The target is YbeY, a bacterial endoribonuclease involved in ribosomal RNA maturation. Its site for this nanobody is mostly helical, with many glutamates, a few hydrophobic side chains and some adjoining loops.

Target sequence: MEVTVQDRQKRQRISPRDVRRMAERILGALGLQDRELSVLLVDDDEIRELNRRYLGRDRPTNVIAFPMEGPHPRPLGDVVISTETAEREAEEGGISLKEEVALLLAHGILHLLGYDHERGPEEARRMEEEEERLVKVALSP

Starting nanobody sequence: QLQLVESGGGLVQAGGSMRLSCAASRNIYLRTLGWHRQAPGKQRELVAKIVSEEPDYADSVKGRFTISRDNTKNTVYLQMNSLKVEDTAVYYCAALGRFNEFPYWGQGTQVTVSS

Structure prediction before any mutation:
């Protein structure tokens, strides 16, 4: 597996090496050892612009998943995380930034695989249960 | 899947106190937790919710009820003081995940406040 992490923000302290390791553990737990993933760590301004330009939503968000289109055998796509929004949500949730980023990675990767919590309560429950499992794996010592 | 089980309900005299508990079968630390109630012939209404450590209450219970959570025990509580007959209802525990728009609900526990 190949995970690329680009840290394009300067405000929050988070290790790109830790983010890569967590993403690698998530892919491994999903049986995706032969796939590729791109992770971008950005601020609210940048994710708001991506959200506006590609999804038609003029607001910040915590995570965006961009699936690879077409018949590409290895790349899953991109997961873009606002570390600024993640920090605020981690504080609200009483967890560390690292724990929040693990959750956002799991959520984004499941979206790349076609999970969609908006399709109804059964799919939302399945996705949430998978997120919980993957976060535990990502945060293992 | 996440299961919620309420306990602690029963009969109490007006002016009294009661503590409800809600045990969750899985981790709750990433979830918004709440209590709702449904009186006979009425719609279910939000009583209290807690996001992390920030509680929010319906106007009818402010100052009388306190919601709290214990993430190590996977439990959420509702301390109800100065109970009124109007508080008589079935009380339901609810949990909402970070991305899941569909809450999990408990089976409910009856609270009856007698005058």
């Amino acid at each position: 597996m190949e995970v690329t992490v680009q840290d394009r923000q300067k405000r929050q302290r988070i290790s790109p090496r830790d983010v890569r390791r967590m993403a690698e553990r998530i892919l491994g737990a999903l049986g995706l050892q032969d796939r590729e993933l791109s992770v971008l760590l950005v601020d609210d301004d940048e994710i708001r612009e991506l959200n506006r330009r590609y999804l038609g939503r003029d607001r910040p968000t915590n995570v965006i998943a961009f699936p690879m289109e077409g018949p590409h055998p290895r790349p899953l796509g991109d997961v873009v995380i606002s570390t600024e929004t993640a920090e605020r949500e981690a504080e609200e949730g009483g967890i560390s930034l690292k724990e929040e980023v693990a959750l956002l990675l799991a959520h984004g990767i499941l979206h790349l695989l076609g999970y969609d919590h908006e399709r109804g309560p059964e799919e939302a429950r399945r996705m949430e249960e998978e997120e919980e499992r993957l976060v535990k794996v990502a945060l293992s010592p | 899947q996440l299961q919620l089980v309420e306990s602690g309900g029963g009969l109490v005299q007006a002016g009294g106190s009661m503590r409800l508990s809600c045990a969750a079968s899985r981790n709750i630390y990433l979830r918004t937790l709440g209590w709702h109630r449904q009186a006979p012939g009425k719609q279910r209404e939000l009583v209290a919710k807690i996001v992390s450590e920030e509680p929010d209450y319906a106007d009818s219970v402010k100052g009388r009820f306190t919601i709290s959570r214990d993430n190590t025990k996977n439990t959420v509580y509702l301390q109800m003081n100065s109970l009124k007959v109007e508080d008589t209802a079935v009380y339901y525990c609810a949990a909402l995940g970070r991305f899941n728009e569909f809450p999990y609900w408990g089976q409910g526990t009856q609270v009856t406040v007698s005058s």

All structures and binding outcomes here were computed rather than measured. Residues are numbered sequentially along each chain, not by an antibody scheme. Each variant was made from the running best, initially the starting nanobody, and compared with it.

The first replacement was E101P in the binder's CDR3, where the glutamate sat close to the target's E118. With the starting design as reference, predicted affinity increased. P101 rested against target H117, while binder F99 stopped packing on that histidine. Removing a negative charge from beside another probably relieved repulsion, and proline may also have steadied the loop. E101P was carried forward.

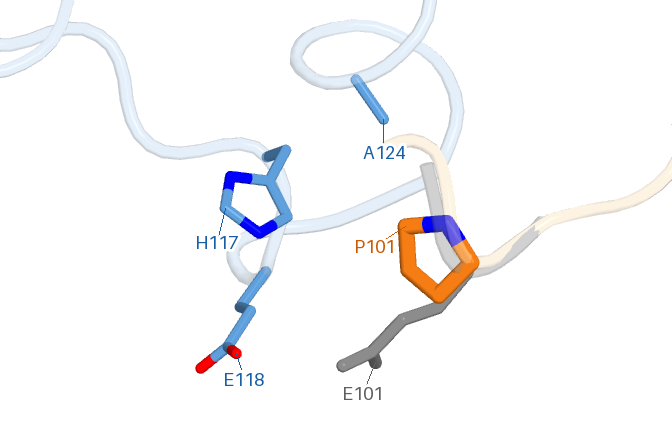
E101P is shown with the old side chain in gray, the new one in orange, and target H117, E118 and A124 in blue. In every panel, a dashed line is a polar contact in that particular model; a bond that most other predictions lack is treated as absent in the text.

Next door, N100F replaced an asparagine that lay against target A124 and E128 and hydrogen-bonded to the latter. Relative to the running best, this made the nanobody a far poorer predicted binder. The variant could not be placed on the target with confidence, so its contacts are unknown. Phenylalanine cannot supply that hydrogen bond and may have been too bulky to sit against the helix. N100 stayed.

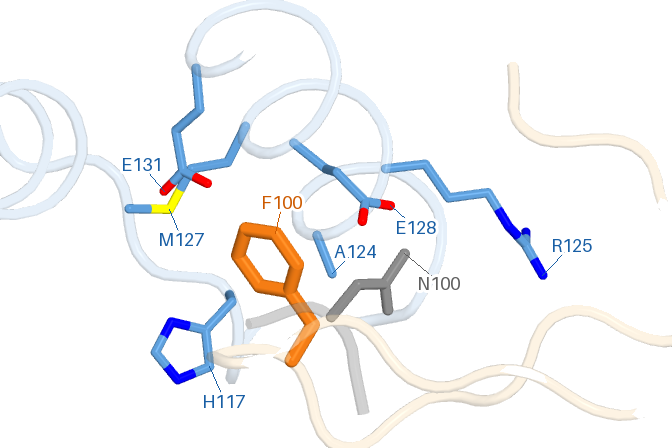
N100F is shown with target A124, R125, E128 and E131.

In CDR2, V51Y and S52G were made together. V51 had only grazed target E92, and S52 had lightly brushed E92, G93 and G94. The pair was expected to raise affinity. Y51 now lay against E92 and G93, while G52 remained at the fringe of the interface. An aromatic ring can cover the exposed backbone at a target glycine, and trimming its neighbor may have made room, although neither replacement was tested alone. Both joined the running best.

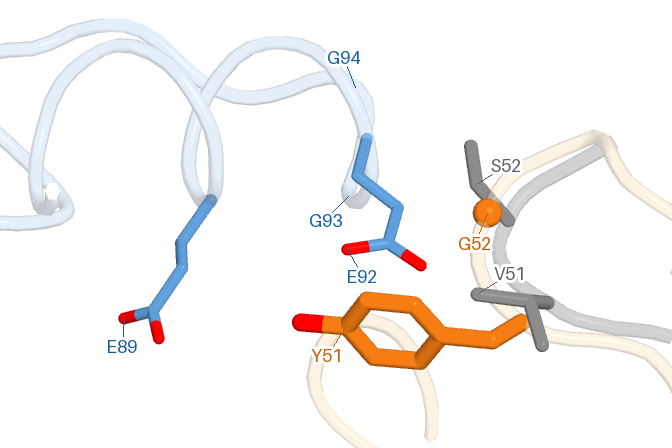
V51Y and S52G are shown with target E89, E92, G93 and G94.

F102Y added a hydroxyl to a CDR3 ring that rested on target G120, P121 and A124. Versus the running best, the variant was predicted to bind about equally well. Tyrosine covered the same residues, suggesting that the ring made the contact and the hydroxyl added little. F102 was kept.

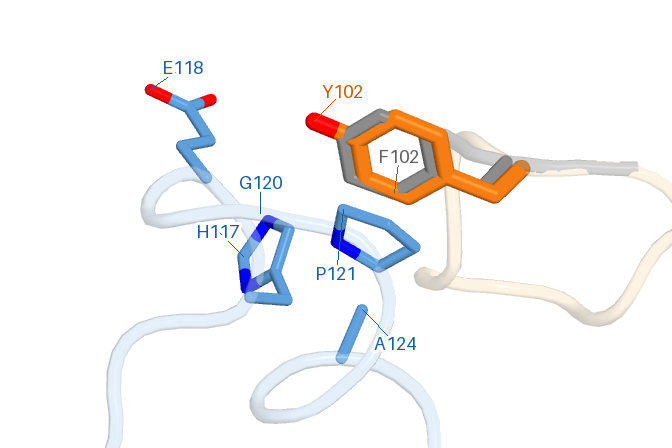
F102Y is shown with target G120, P121 and A124.

In CDR1, Y29T put a small polar residue in place of a tyrosine that leaned on target I95. For predicted binding, this was likely a wash. T29 only skimmed G93 and I95, so the tyrosine's packing had apparently contributed little. The running best retained Y29.

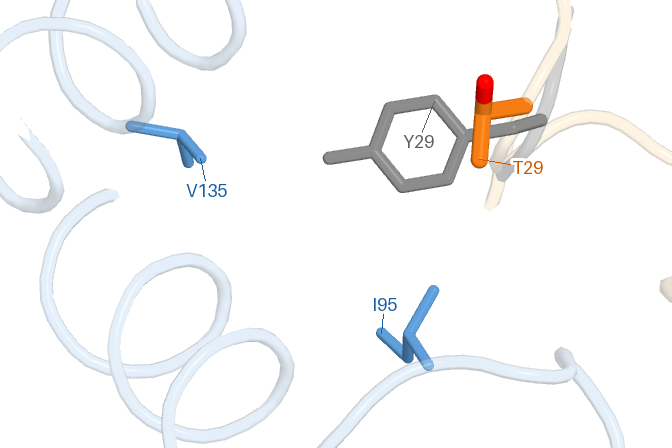
Y29T is shown with target I95 and V135.

R98M and F99I changed adjacent CDR3 residues. R98 had formed salt bridges with target E89 and E100 and touched L103, while F99 had nestled against L103, L104 and H107 and made a backbone hydrogen bond to H117. Together, the replacements seemed to diminish modelled affinity greatly. No reliable bound arrangement emerged. Losing a positive charge among glutamates, losing an aromatic ring, or both could have been responsible. Neither replacement was kept.

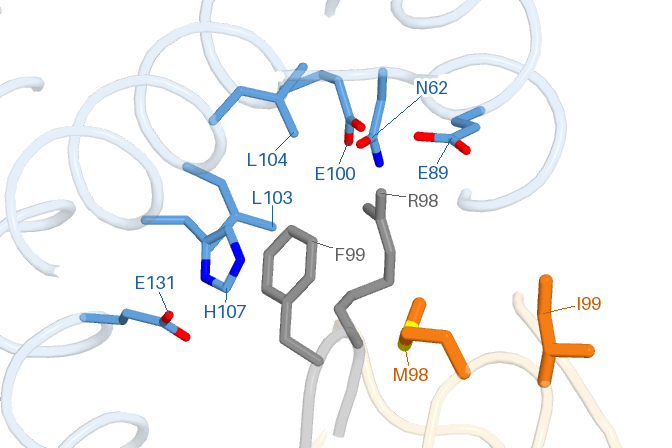
R98M and F99I, laid onto the earlier design's pose, are shown with target E89, E100, L103, L104 and H107.

F99Y changed only the phenylalanine that sat against target L103, L104 and H107. Computed affinity decreased from that of the running best. Y99 hydrogen-bonded to target N62 and touched L103, H107 and H117, but no longer L104. Elsewhere, binder R98 lost its contact with L103, and binder Q1 gained a hydrogen bond to target R125. Accommodating the hydroxyl may have shifted the ring from its hydrophobic seat, at a cost the new hydrogen bonds did not repay. F99 stayed.

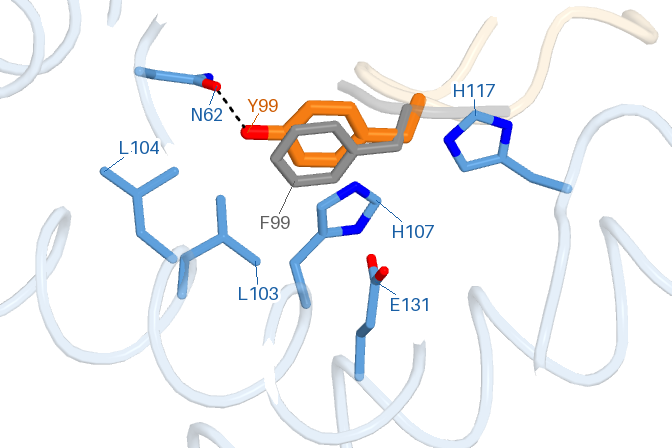
F99Y is shown with target N62, L103, L104, H107 and H117.

Another variant combined F99L, at that same site, with F102Y, at the ring over target G120, P121 and A124. The pair made the nanobody a much poorer binder in the prediction and was dropped. L99 still touched target L103 and H107 but lost L104 and the backbone hydrogen bond to H117. Y102 preserved the old contacts, and binder R98 gained packing against target E89. Since F102Y alone had been neutral, the likelier cause was leucine, which is smaller than phenylalanine and lacks its flat face.

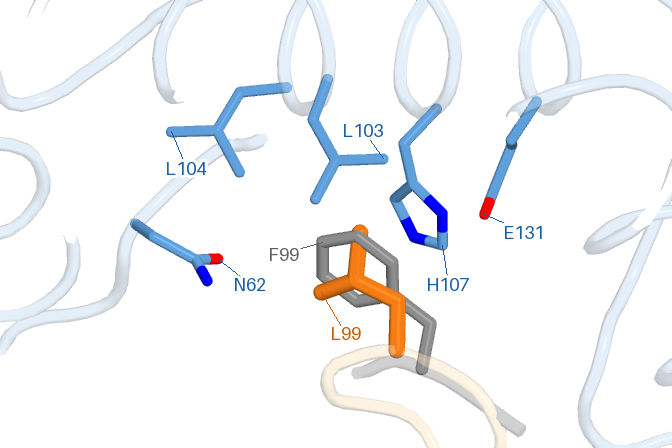
F99L is shown with target L103, L104 and H107.

R98Y replaced the arginine that paired with target E89 and E100 and touched L103. It was expected to lower affinity. Y98 packed against all of these and hydrogen-bonded to both glutamates, and binder Q1 gained a hydrogen bond to target R125. Although the partners were preserved, neutral hydrogen bonds were probably a poor substitute for salt bridges in so acidic a spot. R98 was retained.

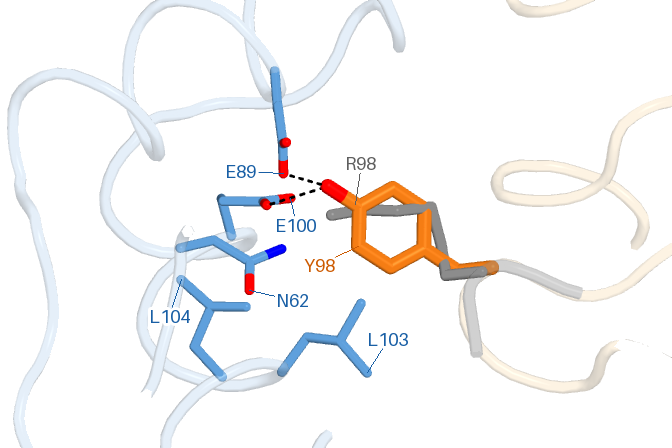
R98Y is shown with target E89, E100 and L103.

Back in CDR1, Y29K and L30F replaced residues that each touched only target I95. Versus the running best, this variant was predicted to bind better. K29 kept the I95 contact and formed a salt bridge with target E99, while F30 spread across I95, E99, L103 and V135. A complementary charge and fuller coverage of a hydrophobic patch were both plausible contributors, but their shares could not be separated. Both replacements were carried forward.

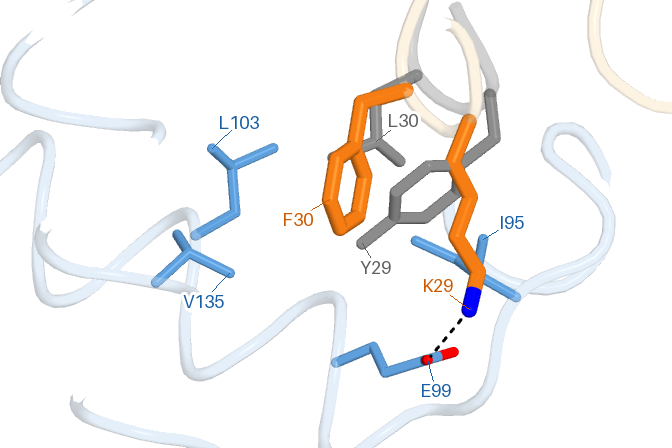
Y29K and L30F are shown with target I95, E99, L103 and V135.

On this new background, F102Y again altered the ring lying on target G120, P121 and A124. By prediction, it was likely neither a gain nor a loss. The tyrosine made the same contacts, supporting the idea that this surface accepts either ring. F102 remained.

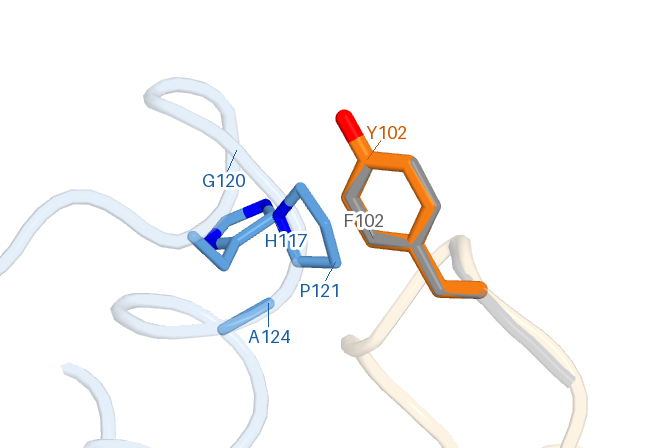
F102Y is shown with target H117, G120, P121 and A124.

G52P in CDR2 was paired with Y104P in CDR3. G52 had made only glancing contact with target E92, G93 and G94, whereas Y104 had lain against R125 and E128 and hydrogen-bonded to E128. The pair seemed to reduce computed affinity sharply. The variant's placement on the target was too uncertain to read contacts from. Proline restricts the backbone and could have distorted either loop, besides removing the tyrosine's ring and hydroxyl. Neither replacement could be blamed alone, and both were discarded.

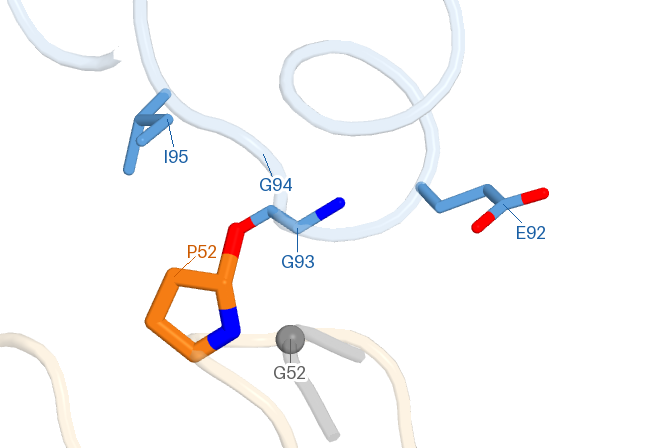
G52P is shown with target E92, G93, G94 and I95.

F99L and F102Y were then combined on the running best that carried K29 and F30. Here F99 touched target L103 and H107, and F102 covered G120, P121 and A124. Predicted affinity decreased steeply, and the running best stood. Both new side chains kept their predecessors' partners, so the contacts did not explain the loss. The neutrality of F102Y alone again pointed toward leucine, which may touch the same residues without fitting them as closely.

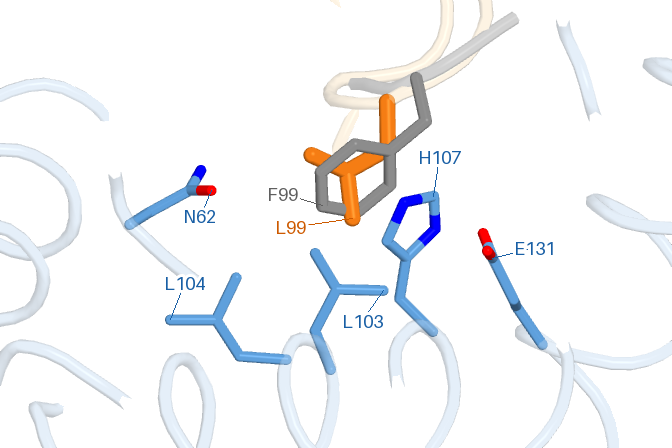
F99L is shown with target N62, L103, H107 and E131.

F30L and F99L exchanged phenylalanines for leucines in CDR1 and CDR3. F30 had spanned target I95, E99, L103 and V135, and F99 had met L103 and H107. Relative to the running best, the result was a far poorer predicted binder. L30 reached only I95, while L99 kept the old partners. Binder K29 lost its salt bridge to target E99, binder R31 gained one to E132, and binder R98 traded packing on L103 for E89. Thinner hydrophobic coverage was a plausible cause, but other variants containing F99L had also fallen far, leaving the cost of F30L unclear. Both phenylalanines stayed.

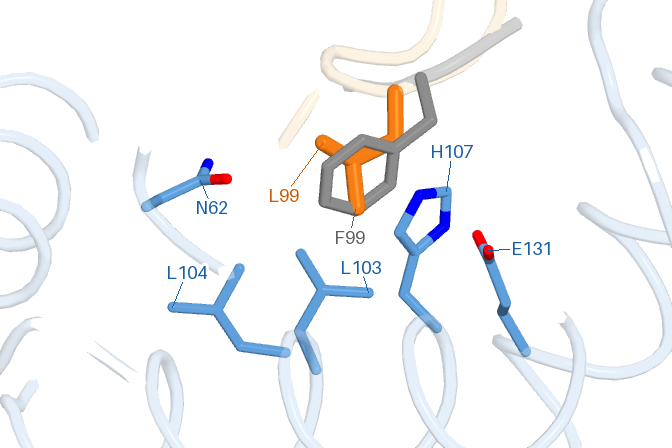
F99L is shown with target L103, L104, H107 and E131.

K29D and Y51F altered CDR1 and CDR2. K29 had touched target I95 and paired with E99, and Y51 had rested on E92 and G93. The combination was expected to lower affinity greatly and was not kept. D29 found no stable partner, F51 preserved the tyrosine's contacts, and binder Q1 lost its backbone hydrogen bond to target E129. Repulsion between D29 and E99 would fit the tolerance of uncharged residues at position 29, though a contribution from Y51F could not be excluded.

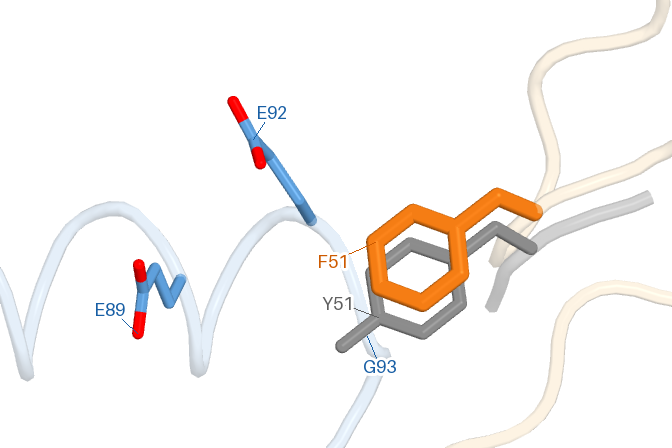
Y51F is shown with target E89, E92 and G93.

G52D placed an aspartate where the CDR2 glycine had just brushed target E92, G93 and G94. For modelled affinity, this was likely a large setback. D52 pressed against E92, and binder F30 lost its contact with target E99. The aspartate probably brought like charges together and may also have crowded a close approach to the target. G52 was retained.

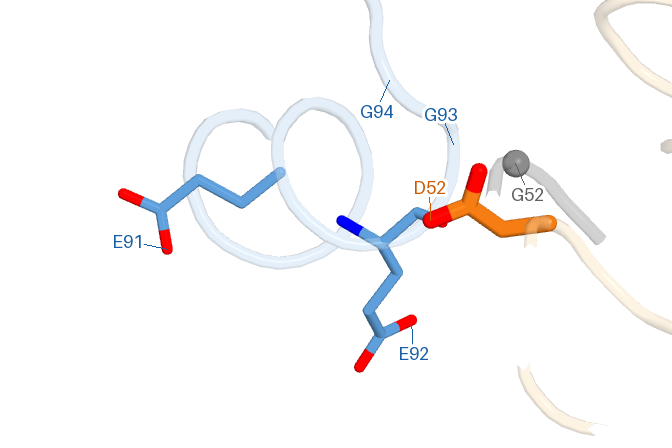
G52D is shown with target E91, E92, G93 and G94.

The best design overall carried Y29K, L30F, V51Y, S52G and E101P. It was predicted to bind far better than the starting nanobody, with moderate confidence in the modelled interface.

Its sequence: QLQLVESGGGLVQAGGSMRLSCAASRNIKFRTLGWHRQAPGKQRELVAKIYGEEPDYADSVKGRFTISRDNTKNTVYLQMNSLKVEDTAVYYCAALGRFNPFPYWGQGTQVTVSS

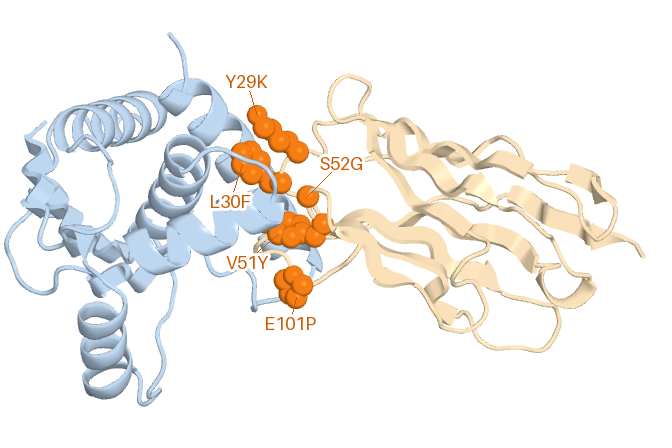
The whole final complex is shown with the target in pale blue, the binder in pale orange, and side chains that differ from the start as orange spheres.

Against this target, the predictions favor a binder that meets glutamates with positive charges or hydrogen-bond donors. In the best design, binder R98 paired with target E89 and E100, and tyrosine was a poorer substitute. Binder K29 paired with E99, while binder N100 and Y104 hydrogen-bonded to E128. Binder R26 and R31 formed salt bridges with E132 and E128, respectively, but were never varied.

The predictions also favor aromatic rings over the site's hydrophobic and flat surfaces. The clearest preference was for phenylalanine at binder position 99, against target L103 and H107. Binder F30 near target I95 and V135, and Y51 over target E92 and G93 with glycine beside it, each belonged to a favorable pair. Position 102 accepted phenylalanine or tyrosine, and proline suited position 101.

They disfavor acidic side chains facing the target's glutamates, at binder positions 52 and 101 and probably 29. They also weigh against a bulky ring at 100, tyrosine or apparently an aliphatic residue at 99, and prolines introduced together at 52 and 104.